# Mutating an antibody Fv against a DUF370 protein

The target was a DUF370 domain-containing protein from Jeotgalibacillus.

Target sequence: MYVHIGEDAMVRMNDIVAIMDVQAADDSLIMEQFMKDNENGIVDLCQSACKSIVITDFKVYLSPLSSATLKKRAEKMSRPFGRK

Starting Fv, numbered sequentially along each chain: VH: EVQLVESGGGLVQPGGSLRLSCAASGFTFSEAYMNWVRQAPGKGLEWVGEIRTKTYSYTTHYAESVKGRFTISRDDSKNSLYLQMNSLKTEDTAVYYCARFRYFLGKLRGRKPKNDPWGQGTTVTVSS VL: DIVMTQTPLSLSVTPGQPASISCKSSQSLVSKINVNLLNWVLQKPGQSPQRLIYEASYRASGVPDRFSGSGSGTDFTLKISRVEAEDVGVYYCMQDYKLPTFGQGTKLEIK

Co-folded model of the target and the binder:
Amino acid sequence: MYVHIGEDAMVRMNDIVAIMDVQAADDSLIMEQFMKDNENGIVDLCQSACKSIVITDFKVYLSPLSSATLKKRAEKMSRPFGRK
Amino acid sequence: EVQLVESGGGLVQPGGSLRLSCAASGFTFSEAYMNWVRQAPGKGLEWVGEIRTKTYSYTTHYAESVKGRFTISRDDSKNSLYLQMNSLKTEDTAVYYCARFRYFLGKLRGRKPKNDPWGQGTTVTVSS
Amino acid sequence: DIVMTQTPLSLSVTPGQPASISCKSSQSLVSKINVNLLNWVLQKPGQSPQRLIYEASYRASGVPDRFSGSGSGTDFTLKISRVEAEDVGVYYCMQDYKLPTFGQGTKLEIK
Repeated sequence: MYVHIGEDAMVRMNDIVAIMDVQAADDSLIMEQFMKDNENGIVDLCQSACKSIVITDFKVYLSPLSSATLKKRAEKMSRPFGRK
Repeated sequence: EVQLVESGGGLVQPGGSLRLSCAASGFTFSEAYMNWVRQAPGKGLEWVGEIRTKTYSYTTHYAESVKGRFTISRDDSKNSLYLQMNSLKTEDTAVYYCARFRYFLGKLRGRKPKNDPWGQGTTVTVSS
Repeated sequence: DIVMTQTPLSLSVTPGQPASISCKSSQSLVSKINVNLLNWVLQKPGQSPQRLIYEASYRASGVPDRFSGSGSGTDFTLKISRVEAEDVGVYYCMQDYKLPTFGQGTKLEIK
């Protein structure tokens, strides 16, 4: 199962480690340094401002979609009918 | 408030050793990469080296001018950064600053980072 | 090491007039996500250094609008639209694309 995270990018839901609001990354020294050290693995999907960061097993994506929007999409795609 | 305070500077002969300390407060020291920067009298700034966090096994990097002679270490339980300087040369005469460099990615909409915290510096004089 | 070259090394400016400082790097400072990893640092007399500009053009918190940065790749410029007495000090460009290196510094003085 895949979720659209902006542009034409689709990410396998089982590969998603975390979806973060950009403010959370801005306030975190750990995340700030992680972004710097891993720029080679960052995929920028933003044509303007970024709203969220999607961390996967392989890559980190900068998404123009909010973390709330992406979490809703991921939840909708991962739930079989009749389950929580 | 974020504070960095250097100490341990002094006069030392060429070939000697000196250990600088930097006491940190006002932030989670154990989560921050830390840096040493120096400034020779009447000269510009020179980056000396960095030390990373426990998550990265306290990895260090050094400028070529000090590699093999200087060692950066930290004690997270004491919120302290150290610079061990061995085989000192007259060229090592400088004010030494500790600093926490912030990385900001402007594409991420968020609050602008506050200024990088720097200490006031401690003076090392290497002279015969 | 990435060599950072500043021009001029000294500026004497009448209050209210503009100032411009050039910085050139020995290699491109553009990251894989199209960010120029070039910073401007000011050291005021008797003070510790402070970052003014990061990513070539973004002002740090508390930096007045009269400061602006521009440029890309290897060529960068810091401009002060109207110099004030508080702007005196030494301005450094600094790259953090690789292990950090600084330019030689530009001393700004008031006439």

All structures here were predicted, and all binding outcomes were computed from them, not measured.

Variant 1. Light-chain L37W replaced a CDR-L1 leucine that only grazed target K36 and E39. The predicted effect was strongly positive, and this became the working design. The tryptophan packed against both residues and hydrogen-bonded to E39, while heavy-chain L105 took over from heavy-chain Y103 against target M35. A broad ring bearing a hydrogen-bond donor probably suited the neighbouring lysine and carboxylate better than leucine could.

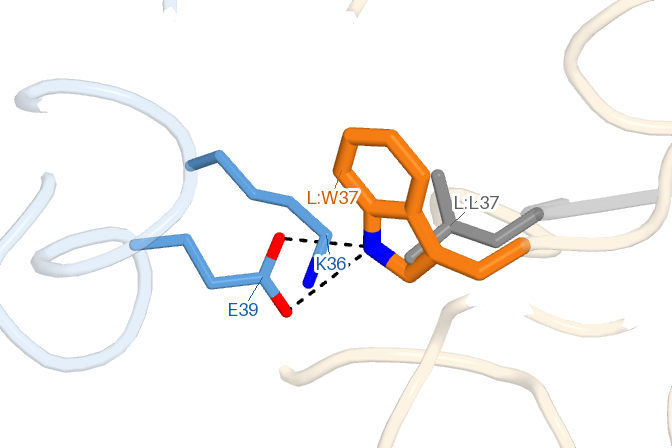
Light-chain L37W beside target K36 and E39, with the old side chain gray, the new one orange and target residues blue. The close-ups each come from a single predicted structure, whose polar contacts are dashed; only those that persist from model to model count as bonds in the text.

Variant 2. Heavy-chain R111F removed a CDR-H3 arginine that formed a salt bridge with target D27 and a backbone hydrogen bond to D26. Predicted binding was essentially unchanged, and the mutation was not kept. Phenylalanine rested against target D26, perhaps offsetting the lost polar contacts.

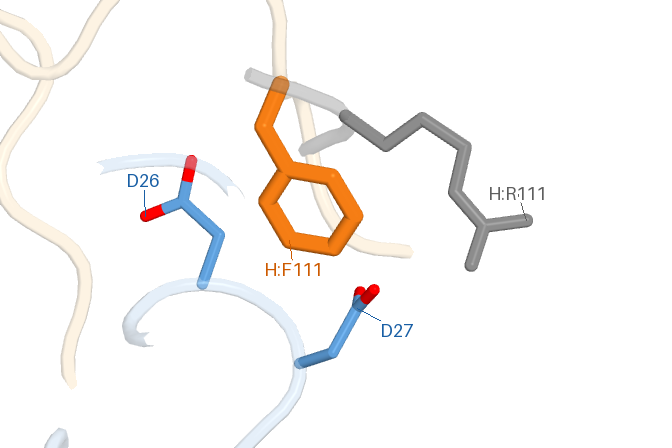
Heavy-chain R111F beside target D26 and D27.

Variant 3. Heavy-chain E31K+R52Y+G110H changed a glutamate touching target I30 and Q33, an arginine paired with target D37, and a glycine brushing target D26. The modelled interface deteriorated sharply. No reliable pose emerged, so the charge reversal and the removed salt bridge were only suspects.

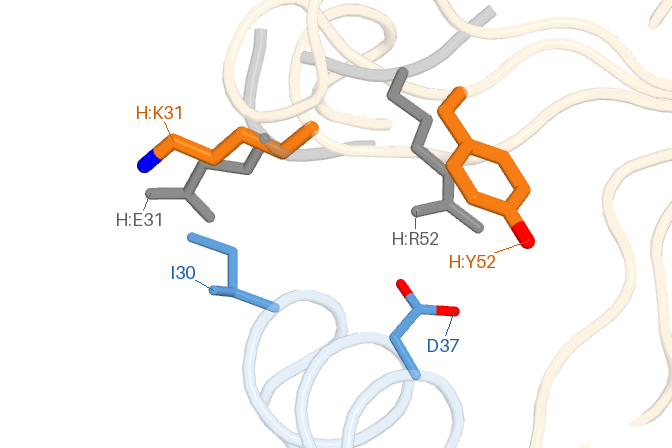
Heavy-chain E31K and R52Y with target I30 and D37.

Variant 4. Heavy-chain K107Y+G110H came with light-chain W37Y. The lysine had formed a salt bridge with target D44, the glycine lay near D26, and the tryptophan held K36 and E39. The modelled interface improved, and all three mutations were carried forward. Heavy-chain Y107 settled against target M35, I42 and L62, heavy-chain H110 found no lasting partner, and light-chain Y37 preserved the tryptophan's contacts. Heavy-chain K114 also gained a salt bridge to target E32. Covering hydrophobic surface with a ring may have outweighed the lysine's charge pair, although no mutation was tested alone.

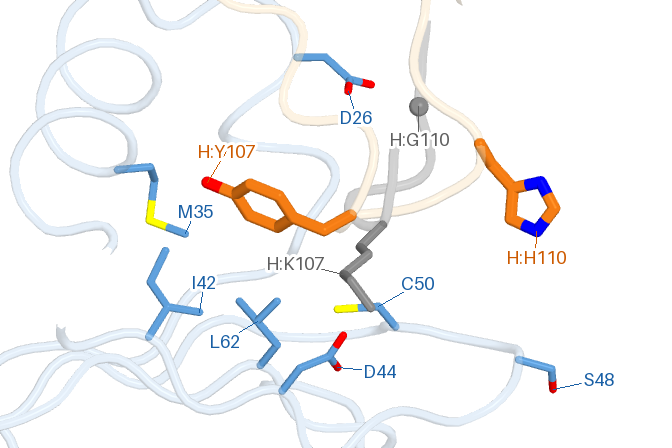
Heavy-chain K107Y and G110H with target D26, M35, I42, D44 and L62.

Variant 5. Heavy-chain L108I+N115D altered a leucine nestled against target V22, I53 and L62, and an asparagine with no stable contact. This variant was less likely to bind, by the model. Isoleucine touched target V22 and D26 but missed the strand residues I53 and L62, while the aspartate stayed unengaged. Branching nearer the backbone may have fitted the patch poorly, though the added charge could also have mattered.

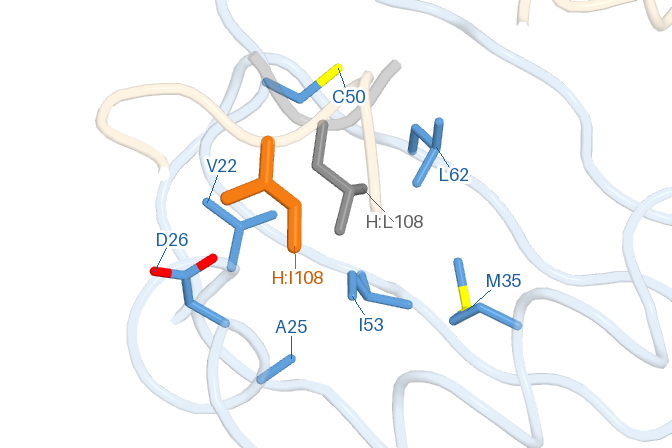
Heavy-chain L108I with target V22, D26, I53 and L62.

Variant 6. Light-chain Y37R exchanged the ring lying against target K36 and E39 for a flexible cation. The predicted effect was negative. Arginine formed a salt bridge with E39, but the ring's packing vanished, the pose moved, and heavy-chain E31 and Y33 lost backbone hydrogen bonds to target Q33. Complementary charge apparently could not replace aromatic packing here.

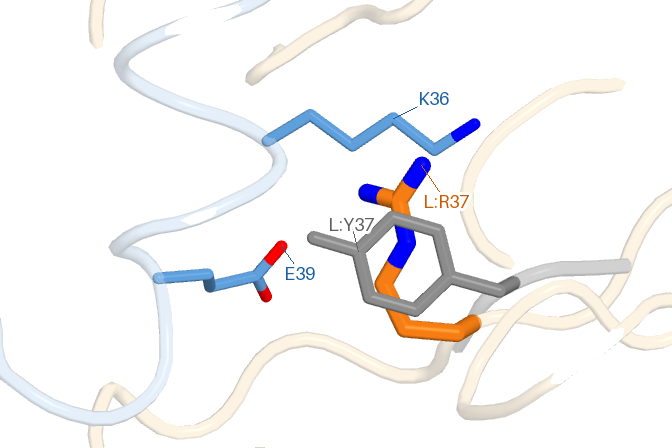
Light-chain Y37R beside target K36 and E39.

Variant 7. Heavy-chain A32E+R109K was combined with light-chain Y37R. The alanine had skimmed target L29 and Q33, the arginine had bonded to D44 and the C46 backbone, and the tyrosine had held K36 and E39. The combination was predicted to diminish binding greatly, and the model could not place it with confidence. Y37R had already been unfavorable alone, and the heavy-chain mutations probably added to the cost.

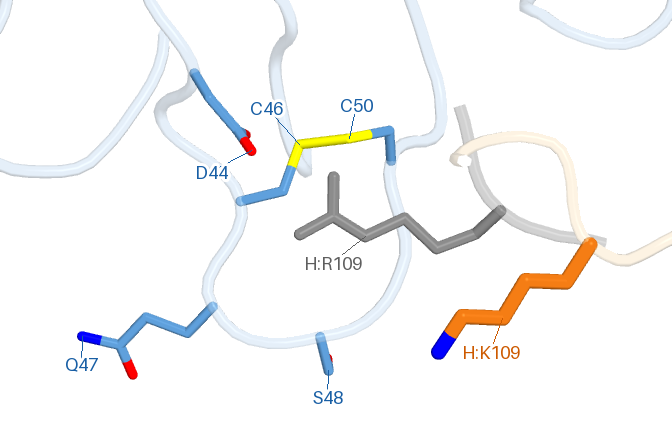
Heavy-chain R109K with target D44, C46 and their neighbours.

Variant 8. Heavy-chain Y103D and light-chain Y97E made two tyrosines acidic. The first had contacted target E32, Q33 and K36, whereas the second scarcely reached K36. The predicted effect was strongly negative, with no dependable pose. Losing a ring against the helix and bringing negative charge near target E32 were plausible causes.

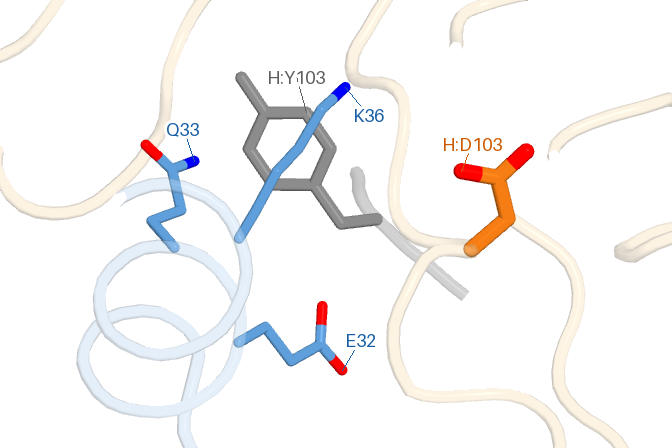
Heavy-chain Y103D with target E32, Q33 and K36.

Variant 9. Heavy-chain L105I and light-chain S31M changed a leucine resting on target E32 and M35 and a serine hydrogen-bonded to target E39. The model rated this variant far less likely to bind and left its placement uncertain. Methionine could not supply the serine's hydroxyl, but the altered branching at heavy-chain 105 might equally have been responsible.

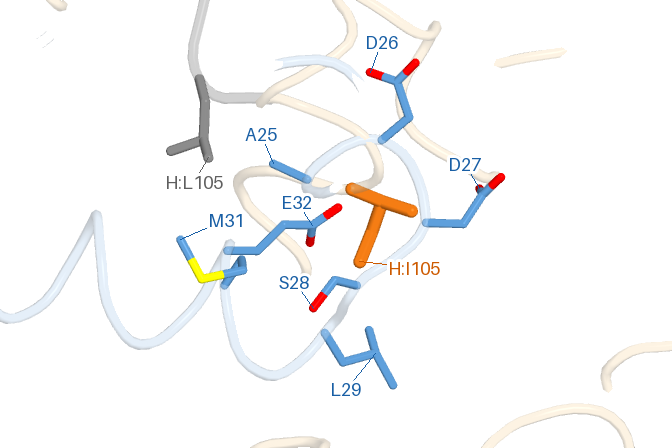
Heavy-chain L105I overlaid on the working design's pose, near target L29, M31 and E32.

Variant 10. Heavy-chain F27T accompanied light-chain I33P+D96E. The phenylalanine had grazed target L29, the isoleucine had packed against E39 and I42, and the aspartate had made a backbone hydrogen bond to K36. The modelled interface deteriorated severely, leaving no trustworthy contacts to inspect. Proline restricts the backbone and may have distorted CDR-L1, though its effect was not isolated.

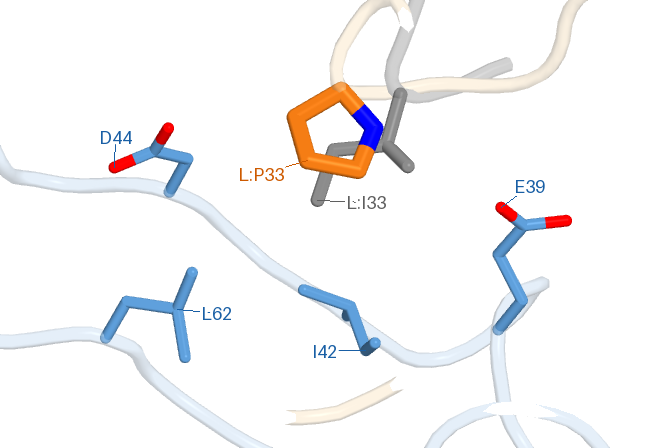
Light-chain I33P overlaid on the working design's pose, near target E39 and I42.

Variant 11. Heavy-chain Y33N+Y56L was joined by light-chain S31N. The first tyrosine had engaged target Q33 and D37, the second had lightly touched F34, and the serine had bonded to E39. Together they were predicted to diminish binding sharply. Without a settled pose, the contacts could not explain the result.

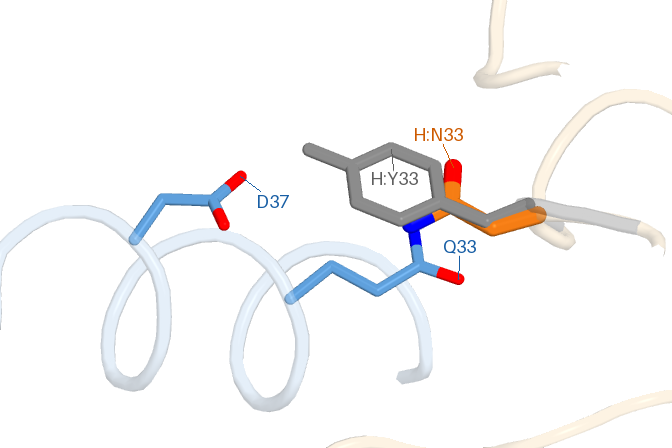
Heavy-chain Y33N overlaid on the working design's pose, with target Q33 and D37.

Variant 12. Heavy-chain Y56A and light-chain Y37F trimmed the tyrosine near target F34 and removed the hydroxyl from the one against target K36 and E39. The predicted effect was large and negative, and no convincing pose was found. Phenylalanine's side chain could not hydrogen-bond to E39, which suggested that a ring alone was insufficient, but the missing heavy-chain ring offered another explanation.

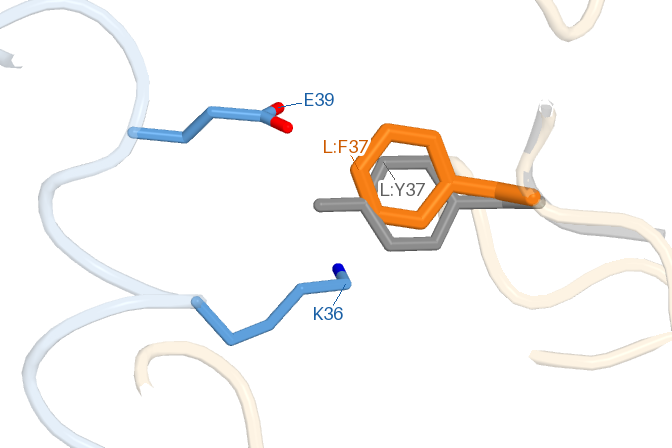
Light-chain Y37F overlaid on the working design's pose, with target K36 and E39.

Variant 13. Heavy-chain Y33T+G106A replaced a tyrosine that packed and hydrogen-bonded with target Q33 and D37, and a glycine with no regular partner. The pair was predicted to boost binding and entered the working design. Threonine hydrogen-bonded to target Q33, while alanine made no persistent contact. Heavy-chain R52 and Y56 now packed against Q33, and Y56 bonded to the target F34 backbone, although some contacts lapsed, including that of heavy-chain Y107 with target M35. The smaller threonine may have let CDR-H2 approach the helix, or alanine may have steadied CDR-H3.

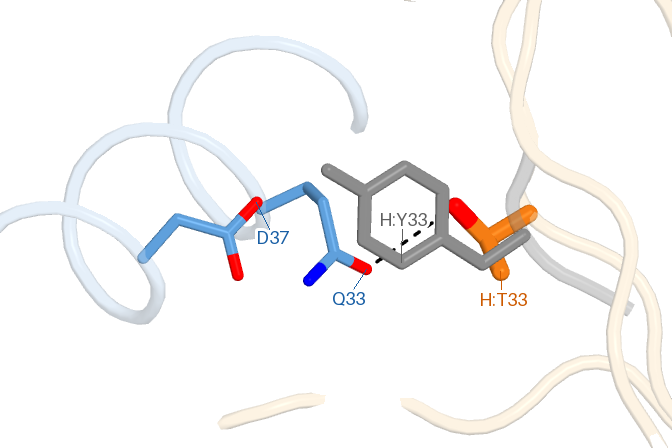
Heavy-chain Y33T beside target Q33 and D37.

Variant 14. Heavy-chain Y56R+L108F changed the tyrosine now engaging target Q33 and F34, and the leucine on target V22, I53 and L62. The modelled interface deteriorated greatly. Arginine paired with target D37, and phenylalanine kept the leucine's partners while adding M35. However, the tyrosine's contacts disappeared, as did the bond from heavy-chain R109 to the target C46 backbone. Those losses may have contributed, but did not clearly explain so large a drop.

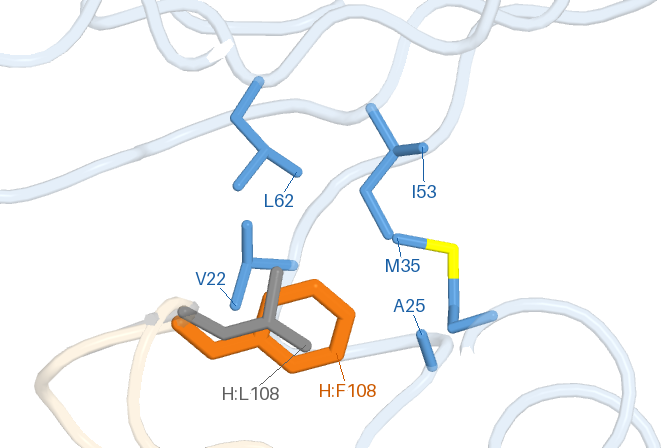
Heavy-chain L108F with target V22, M35, I53 and L62.

Variant 15. Heavy-chain Y56G+Y107L+R111K replaced the tyrosine on target Q33 and F34, the tyrosine on I42 and L62, and an arginine now paired with D26. By the model, binding became much less likely. None of the new residues held a stable contact, the pose changed, and heavy-chain R52 lost its salt bridge to target D37. The smaller side chains probably lacked the reach to maintain these anchors.

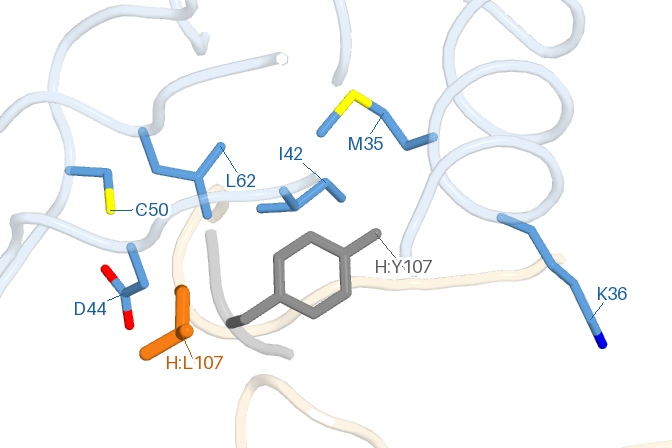
Heavy-chain Y107L with target M35, I42 and L62.

Variant 16. Heavy-chain R102H and light-chain Y37M altered an arginine that lay against target L29 and formed a salt bridge with E32, and the tyrosine on target K36 and E39. The predicted effect was heavily negative, with no credible pose. Either could have been responsible, since histidine is shorter and mostly neutral, and methionine lacks both ring and donor.

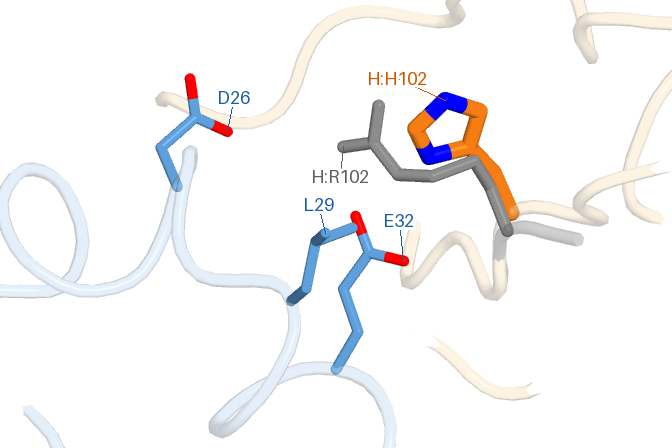
Heavy-chain R102H with target D26, L29 and E32.

Variant 17. Heavy-chain R102F+Y103F changed that same arginine on target L29 and E32, plus the tyrosine touching K36 and making a backbone hydrogen bond to E32. The pair was predicted to diminish binding substantially. Heavy-chain F103 retained the tyrosine's contacts, whereas F102 kept only target L29. Heavy-chain L108 and R109 also let go of target L62 and C46, respectively. The missing E32 salt bridge seemed the likelier cause, though the lost hydroxyl could not be excluded.

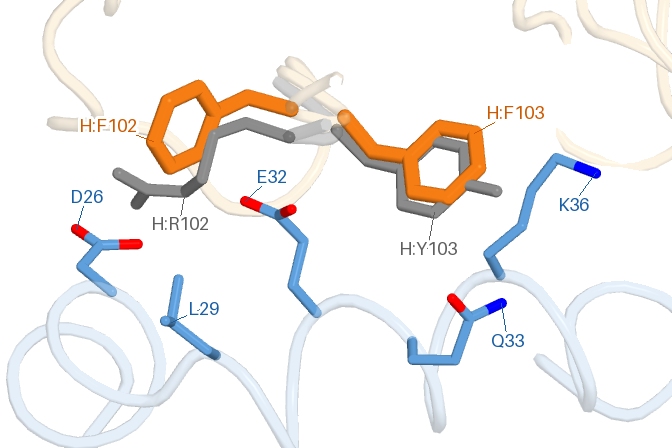
Heavy-chain R102F and Y103F with target L29, E32 and K36.

Variant 18. Heavy-chain E31Y+L108R replaced the glutamate against target I30 and the leucine against target V22, I53 and L62. The modelled interface deteriorated markedly. Tyrosine added packing with target L29, but arginine only skirted V22 and D26. The Fv shifted, separating heavy-chain Y107 from target I42 and heavy-chain R109 from target D44 and C46. A charged side chain was probably unwelcome on the hydrophobic patch.

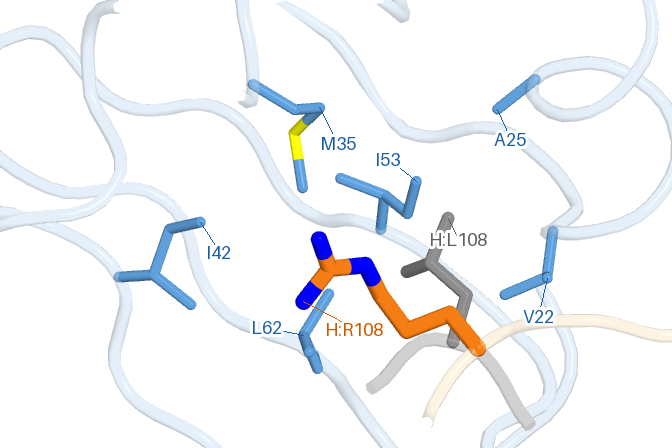
Heavy-chain L108R with target V22, I42, I53 and L62.

The best design overall was variant 13, carrying heavy-chain Y33T+G106A+K107Y+G110H and light-chain L37Y. It had a confidently predicted interface and was far more likely to bind than the start, by the model.

Final Fv: VH: EVQLVESGGGLVQPGGSLRLSCAASGFTFSEATMNWVRQAPGKGLEWVGEIRTKTYSYTTHYAESVKGRFTISRDDSKNSLYLQMNSLKTEDTAVYYCARFRYFLAYLRHRKPKNDPWGQGTTVTVSS VL: DIVMTQTPLSLSVTPGQPASISCKSSQSLVSKINVNYLNWVLQKPGQSPQRLIYEASYRASGVPDRFSGSGSGTDFTLKISRVEAEDVGVYYCMQDYKLPTFGQGTKLEIK

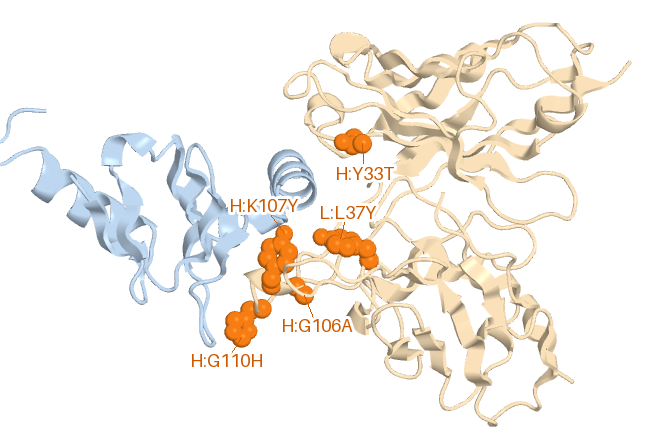
The final complex, with the target pale blue, the binder pale orange and side chains that differ from the start as orange spheres.

On the target's hydrophobic patch of V22, I42, I53 and L62, the predictions favored tyrosine at heavy-chain 107 and leucine at 108. Against target K36 and E39, they favored an aromatic hydrogen-bond donor at light-chain 37, the preference best supported by single mutations. Around target Q33, they favored a small polar residue at heavy-chain 33 with tyrosine at 56, although that gain came alongside heavy-chain G106A.

The preferred design also kept heavy-chain R52, R102 and R109 opposite target D37, E32 and D44, heavy-chain Y103 and L105 along the helix, and light-chain S31 on target E39. Heavy-chain 111 tolerated phenylalanine. Mostly on the evidence of combined mutations, the predictions argued against charging or reshaping heavy-chain L108, removing the rings at heavy-chain 56, 103 and 107, neutralizing heavy-chain R102, or trading aromatic packing for a new salt bridge.